Researcher: The surface this nanobody covers is mostly helical, with aromatic and leucine side chains among polar and charged ones. It belongs to prophage P2a protein 54 from Bacilli, possibly shown here as a single domain.

Target: MSFDLGKFLTEGLIDSVNNGLIPSDLATVYAGNYLVKSLITQAQVIQVSDAIVAYKAAQAEAAKQADSSLATQTEDTVH

Starting nanobody: QVQLVESGGGLVQAGGSLRLSCAASGFLSVLQISAWFRRAPGKEREFVAAINSSGRLTYYADSVKGRFTISRDHAKNTVSLQMNSLRPEDTAVYYCAALVFRLRGYYDIDIDEYWGQGTRVTVSA

Folding the sequences together gives this model.
Amino acid sequence: MSFDLGKFLTEGLIDSVNNGLIPSDLATVYAGNYLVKSLITQAQVIQVSDAIVAYKAAQAEAAKQADSSLATQTEDTVH
Amino acid sequence: QVQLVESGGGLVQAGGSLRLSCAASGFLSVLQISAWFRRAPGKEREFVAAINSSGRLTYYADSVKGRFTISRDHAKNTVSLQMNSLRPEDTAVYYCAALVFRLRGYYDIDIDEYWGQGTRVTVSA
Repeated sequence: MSFDLGKFLTEGLIDSVNNGLIPSDLATVYAGNYLVKSLITQAQVIQVSDAIVAYKAAQAEAAKQADSSLATQTEDTVH
Repeated sequence: QVQLVESGGGLVQAGGSLRLSCAASGFLSVLQISAWFRRAPGKEREFVAAINSSGRLTYYADSVKGRFTISRDHAKNTVSLQMNSLRPEDTAVYYCAALVFRLRGYYDIDIDEYWGQGTRVTVSA
């Protein structure tokens, strides 16, 4: 029963991005350095990259919904 | 330089509880992973539990799940291991460890590994 440091580091970066604890650009720097130092694999770098893409897409969708809700609210208050 | 100092070890009866603490000196605000390992007599060091910088992500060895809880107190710069329902097979020297990640410039990181001296836990039948 051994500790998988690479998995823990990978999941930790993804968690930090998803919860806004670090910016995506910094997470990319950390993943690259983990790979160069042989702490994670190339597949795990891809996991982090995929998570960043998903996070950015979710943020863009949330921004669109907020803009639509604000526009509706503004129209209502005029009347 | 970072130093890790464990405390809280001792002698306890089976079924009892102990709380280990790991105080870090020289800690800076950086990304880190903290962990507890243990070494039983005649065995190799084995992983017990890990916790990330935020305290949000934890991982446990199967042998301690449900009985041990790792936690972090950022204000005191400490990591704790609450050990409940202790068994004789939990008898070991427990070590606090940390991997500390420091930015060097904007595109590089340094990774440093630190270990405490260990604290002895003895669980009597």

How do they meet?

Modeller: Structures and outcomes here are computed rather than measured, with each mutation's effect inferred from the predicted interface. Numbering is sequential along each chain, not by an antibody scheme.

Binder I33 in CDR1, framework F47, and A50, N52, L57 and Y59 in CDR2 gather around target F3 and F8. Binder R56 reaches target D15 and N19, and binder L31 meets target Y30. CDR3 extends across target L5, L9, L26, Y30, N33, Y34 and K37. This is our initial working design, the one mutations are made on and compared with.

Researcher: What does I33L do in CDR1?

Modeller: Predicted affinity is about the same. Isoleucine lies against target F8 and L9, whereas leucine meets F3 and F8, apparently an even exchange of hydrophobic partners. The working design keeps I33.

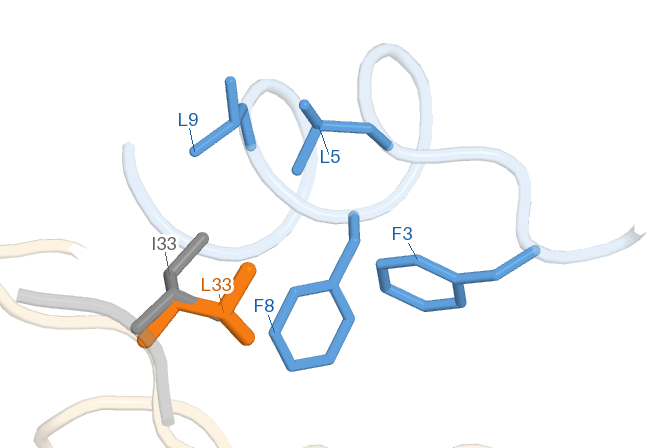
Binder I33L beside target F3, L5, F8 and L9, with the old side chain gray, the new one orange and target residues blue. Here and below, any dashes link polar atoms that lie close in one sampled model; the text follows the consensus of the predictions, so the two can differ.

Researcher: And Y59I in CDR2?

Modeller: Computed binding hardly moves, so Y59 stays. Isoleucine covers target F3 and F8 as tyrosine does, suggesting that the ring is dispensable. Elsewhere, binder Y107 loses its backbone hydrogen bond to target N33.

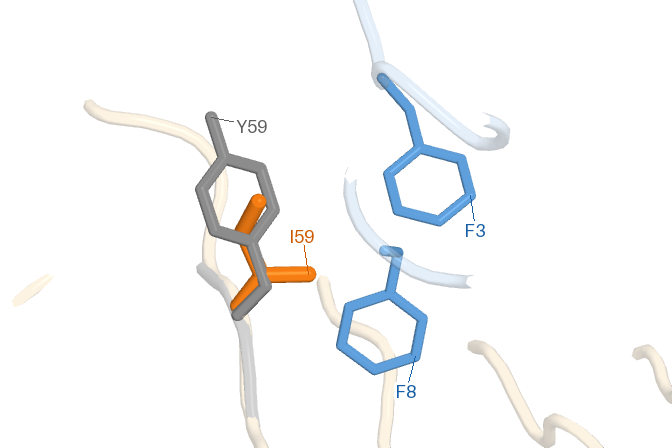
Binder Y59I with target F3 and F8.

Researcher: What about I33W?

Modeller: That design is a poorer predicted binder and is set aside. The model cannot place it reliably, so its contacts are unknown. Since isoleucine and leucine both fit beside target F8, tryptophan may simply be too bulky.

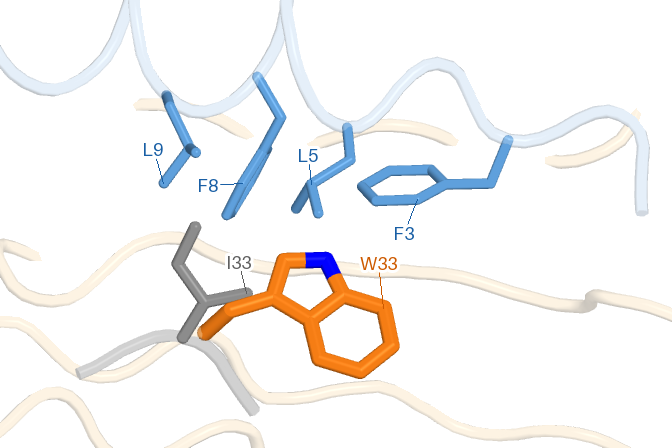
Binder I33W with target F3, L5, F8 and L9.

Researcher: How does R56G+F101R fare?

Modeller: Computed binding goes down, and neither mutation is kept. Glycine removes the side chain that forms a salt bridge with target D15 and a hydrogen bond with N19. In CDR3, arginine puts a charge where phenylalanine rests against target L9, Y30 and Y34. Either could hurt, but the new complex is too uncertain to say.

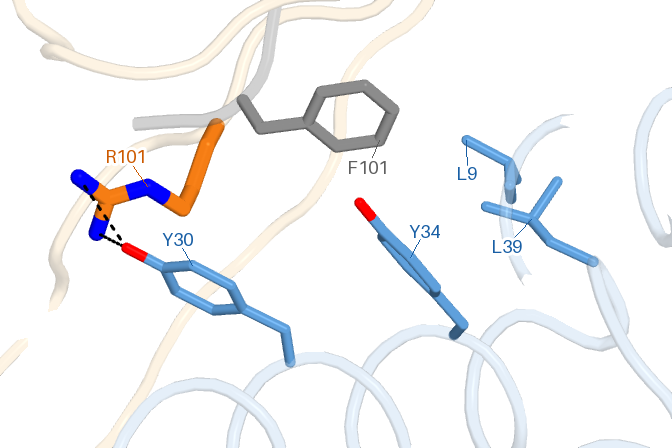
Binder F101R with target L9, Y30, Y34 and L39.

Researcher: What happens with T58Q?

Modeller: There is no clear predicted gain or loss. Threonine and glutamine both only graze target F8, so this CDR2 side chain probably contributes little. T58 remains.

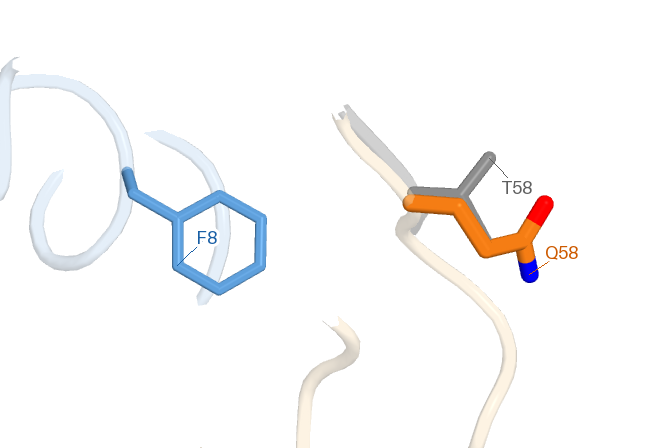
Binder T58Q with target F8.

Researcher: And I51Y+I109Y?

Modeller: Predicted affinity is lower, so both isoleucines stay. Binder I51 only brushes target F8, while I109 in CDR3 sits against target Y30 and N33, with a backbone hydrogen bond to N33. Either tyrosine might crowd its surroundings, though there is no dependable structure to show it.

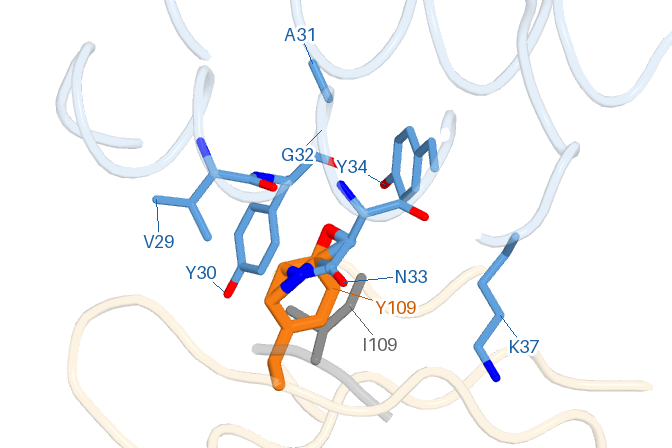
Binder I109Y with target residues including Y30, N33, Y34 and K37.

Researcher: What comes of L57T+L103V?

Modeller: A predicted loss, and the pair is dropped. Binder L57 contacts target F8 and E11, and L103 in CDR3 contacts target L26. The shorter replacements, branched near the backbone, may not reach those partners, but the design's placement is unresolved.

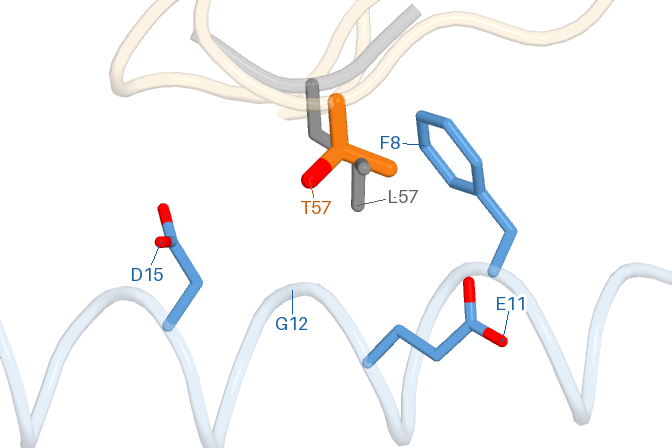
Binder L57T with target F8, E11, G12 and D15.

Researcher: How about Q32D+I109L?

Modeller: Predicted affinity is higher, and this becomes the working design. Position 32 in CDR1 has no lasting target contact either way. Leucine at 109 keeps target Y30 and N33 and adds Y34 and K37, while its backbone hydrogen bond moves from N33 to K37. Binder L31 also gains target L13, and binder L103 and Y106 gain target V29, although binder Y107 loses its backbone bond to N33. Leucine's shape may seat CDR3 better along the helix, but the two mutations cannot be credited separately.

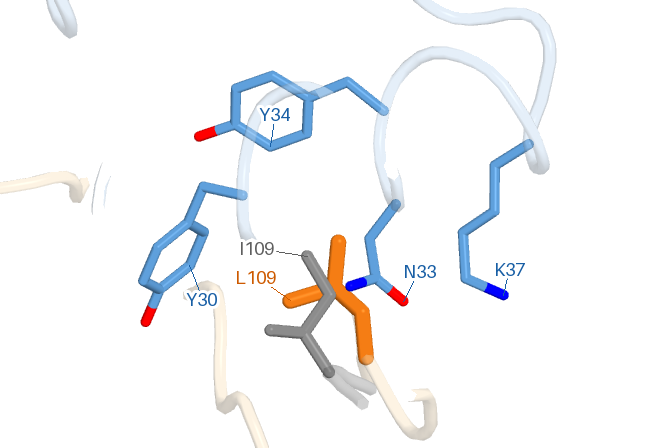
Binder I109L with target Y30, N33, Y34 and K37.

Researcher: What does S34T+Y107D do?

Modeller: Computed binding goes up, and both mutations join the working design. Binder position 34 in CDR1 makes no consistent target contact, and 107 in CDR3 only skims target N33 before and after. The contacts do not explain this gain.

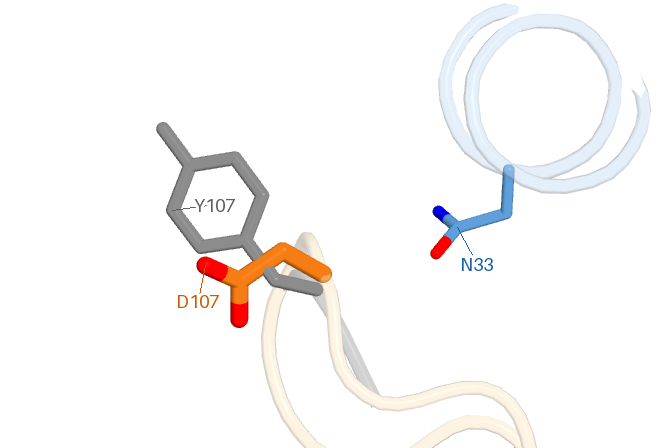
Binder Y107D with target N33.

Researcher: And L31I+L57S?

Modeller: By the model, this design is far less likely to bind, so both leucines stay. Binder L31 nestles among target L13, I22 and Y30, where isoleucine's different branching might fit badly. Serine at 57 removes most of the hydrocarbon that meets target F8 and E11. With no trustworthy arrangement for the pair, both explanations are tentative.

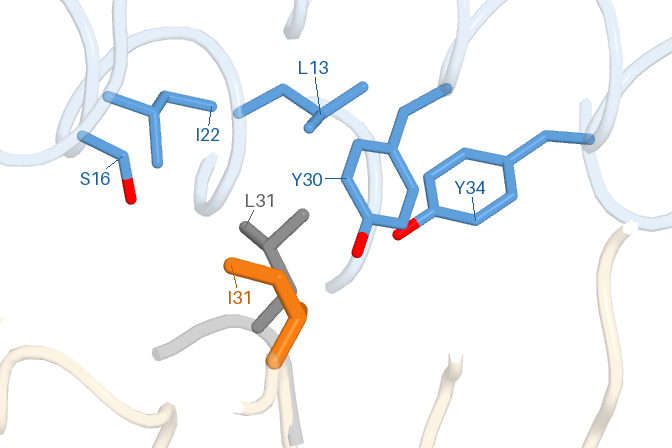
Binder L31I with target L13, S16, I22, Y30 and Y34.

Researcher: What about G105A+L109W, both in CDR3?

Modeller: The predicted loss is large, and neither is carried forward. Binder G105 has no steady partner, while L109 fits against target Y30, N33, Y34 and K37. Tryptophan may overfill that space, or alanine may restrict the loop. The model settles on no reliable complex.

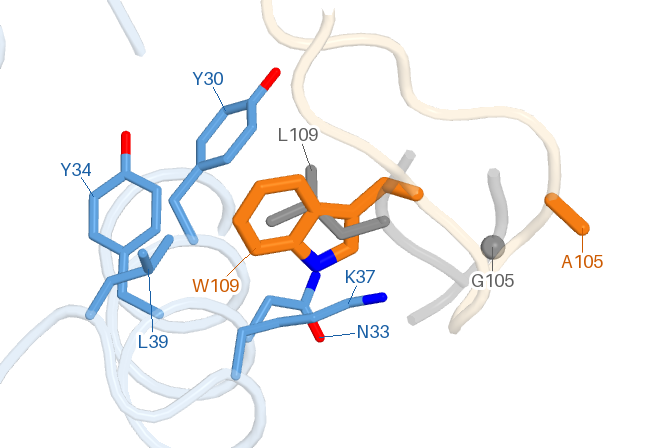
Binder L109W+G105A with target Y30, N33, Y34, K37 and L39.

Researcher: How does L57I+E113I compare?

Modeller: It is a much poorer predicted binder and is discarded. Isoleucine at 57 keeps target F8 but trades E11 for D15. Binder R56 loses its hydrogen bond to target N19 and binder L31 loses target I22, while binder Y59 gains target D4. Altered branching may disturb CDR2. However, E113I removes a CDR3 charge and could matter even without a regular target contact.

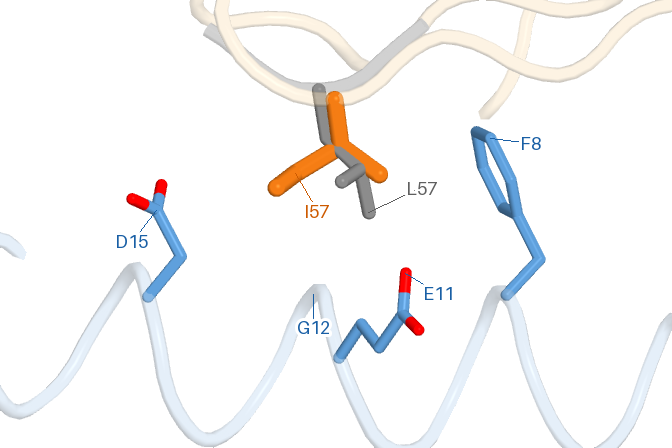
Binder L57I with target F8, E11, G12 and D15.

Researcher: And S29D+L109A?

Modeller: Computed binding goes down sharply, leaving the working design unchanged. Binder position 29 in CDR1 has no stable target contact in either form. Alanine at 109 retains only target N33, giving up Y30, Y34 and K37, including the backbone hydrogen bond. Binder F101 shifts from target L9 toward Y30 and N33, and binder Y106 loses a backbone hydrogen bond to N33. The missing leucine bulk is a plausible cause, though S29D may contribute.

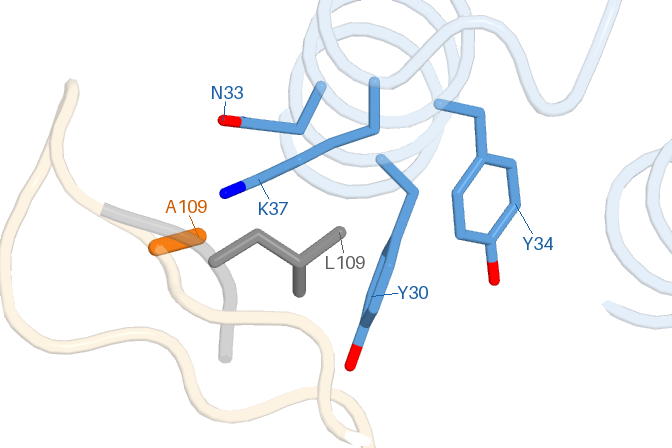
Binder L109A with target Y30, N33, Y34 and K37.

Researcher: What does S53G do in CDR2?

Modeller: Predicted affinity is much higher, and G53 enters the working design. Neither residue holds a contact with the target, so contacts offer no explanation. Glycine permits backbone angles that serine disfavors, which might help the loop position its neighbors.

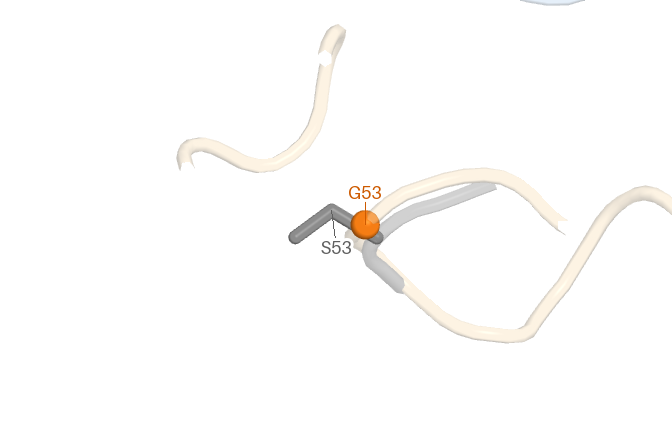
Binder S53G, with no target residue near enough to draw.

Researcher: How about Y59R+G105K?

Modeller: The design is about as likely to bind, by the model, and is not adopted. Arginine still lies against target F3 and F8, perhaps through its hydrocarbon stem. Lysine gives up glycine's glancing contact with target V29. Binder D107 gains V29, and binder D107 and L109 gain backbone hydrogen bonds to target N33. Meanwhile, binder Y106 loses both V29 and its N33 bond, and binder L103 loses target Y30. These exchanges may cancel.

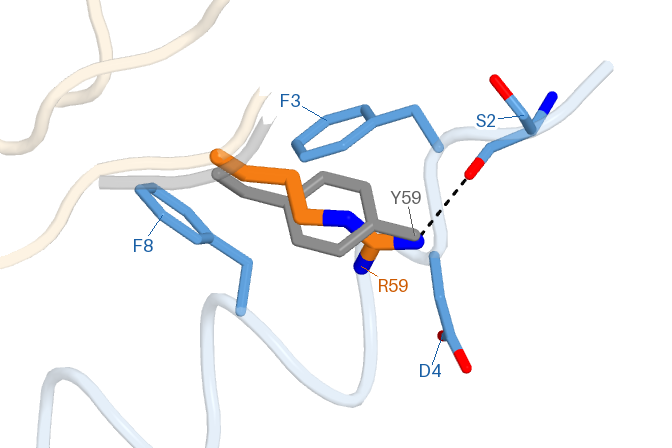
Binder Y59R with target S2, F3, D4 and F8.

Researcher: And N52F?

Modeller: Computed binding stays roughly level, so N52 remains. Asparagine contacts target F8, and phenylalanine extends to L9 and G12 as well, but binder L109 loses target Y30. Covering more surface locally need not improve the whole interface.

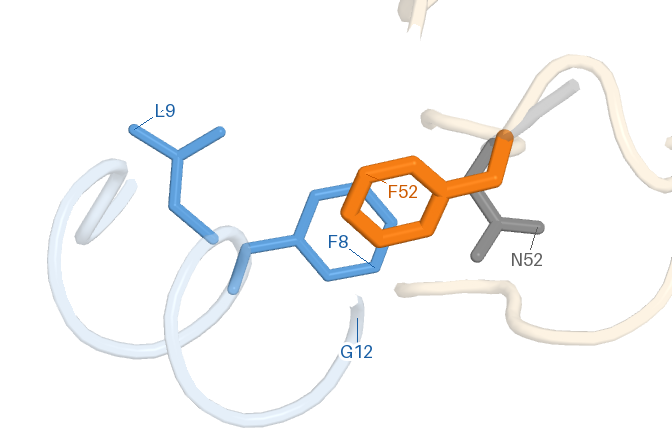
Binder N52F with target F8, L9 and G12.

Researcher: What happens with I51T+S54D?

Modeller: Predicted affinity is lower, and the pair is left out. Position 51 stays at the fringe of target F8. Aspartate at 54 meets target L21 more fully than serine does, but brings a negative charge close to target D15. Binder L103 also loses target V29. Repulsion is a reasonable inference, although I51T could affect the nanobody's own packing.

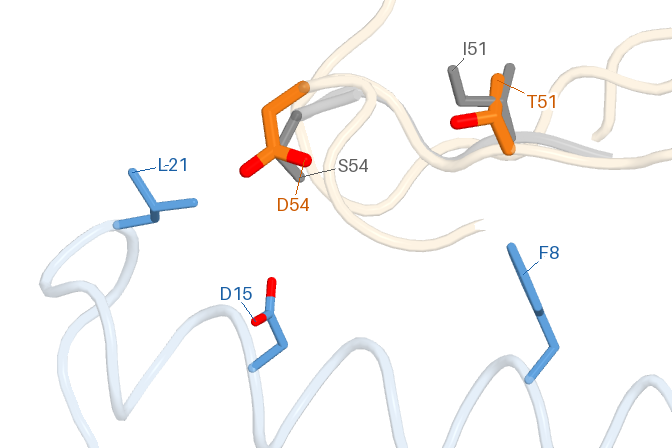
Binder S54D+I51T with target F8, D15 and L21.

Researcher: Which design ranks highest overall?

Modeller: The one carrying Q32D+S34T+S53G+Y107D+I109L. It is a far better predicted binder than the start, with a confidently modelled interface.

Its sequence: QVQLVESGGGLVQAGGSLRLSCAASGFLSVLDITAWFRRAPGKEREFVAAINGSGRLTYYADSVKGRFTISRDHAKNTVSLQMNSLRPEDTAVYYCAALVFRLRGYDDLDIDEYWGQGTRVTVSA

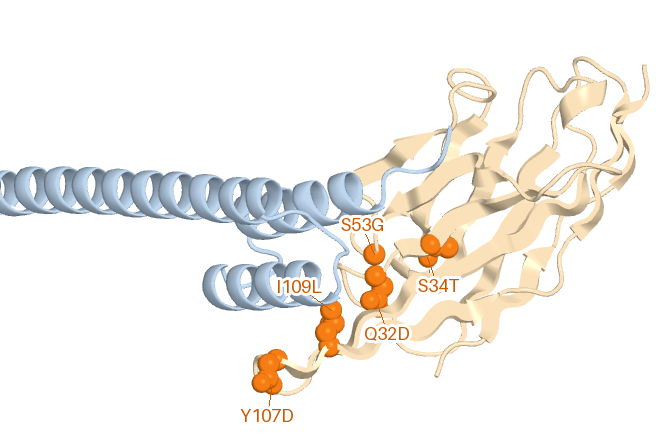
The whole final complex, with the target pale blue, the binder pale orange and side chains that differ from the start as orange spheres.

Researcher: What does this target want from a binder?

Modeller: The predictions favor largely hydrophobic cover over target F3, L5, F8 and L9, supplied by binder I33, F47, A50, L57, Y59, L99 and F101. A medium aliphatic side chain suits binder position 33, while 52, 58 and 59 tolerate the alternatives tried. Leucine appears preferable at 57: every replacement accompanies a predicted loss, though always alongside another mutation.

Around target V29, Y30, N33, Y34 and K37, binder L31, F101, L103, Y106, L109 and I111 carry the interface, with backbone hydrogen bonds from Y106 and L109. Paired mutations point to leucine at 109 over alanine or a large aromatic. Binder R56 supplies a positive partner for target D15, and glycine at binder 53 gives the clearest single predicted gain despite lacking a direct contact.

The predictions argue against tryptophan at binder 33 and, less certainly, against an acid near target D15, a charge in place of binder F101, or removing the R56 side chain.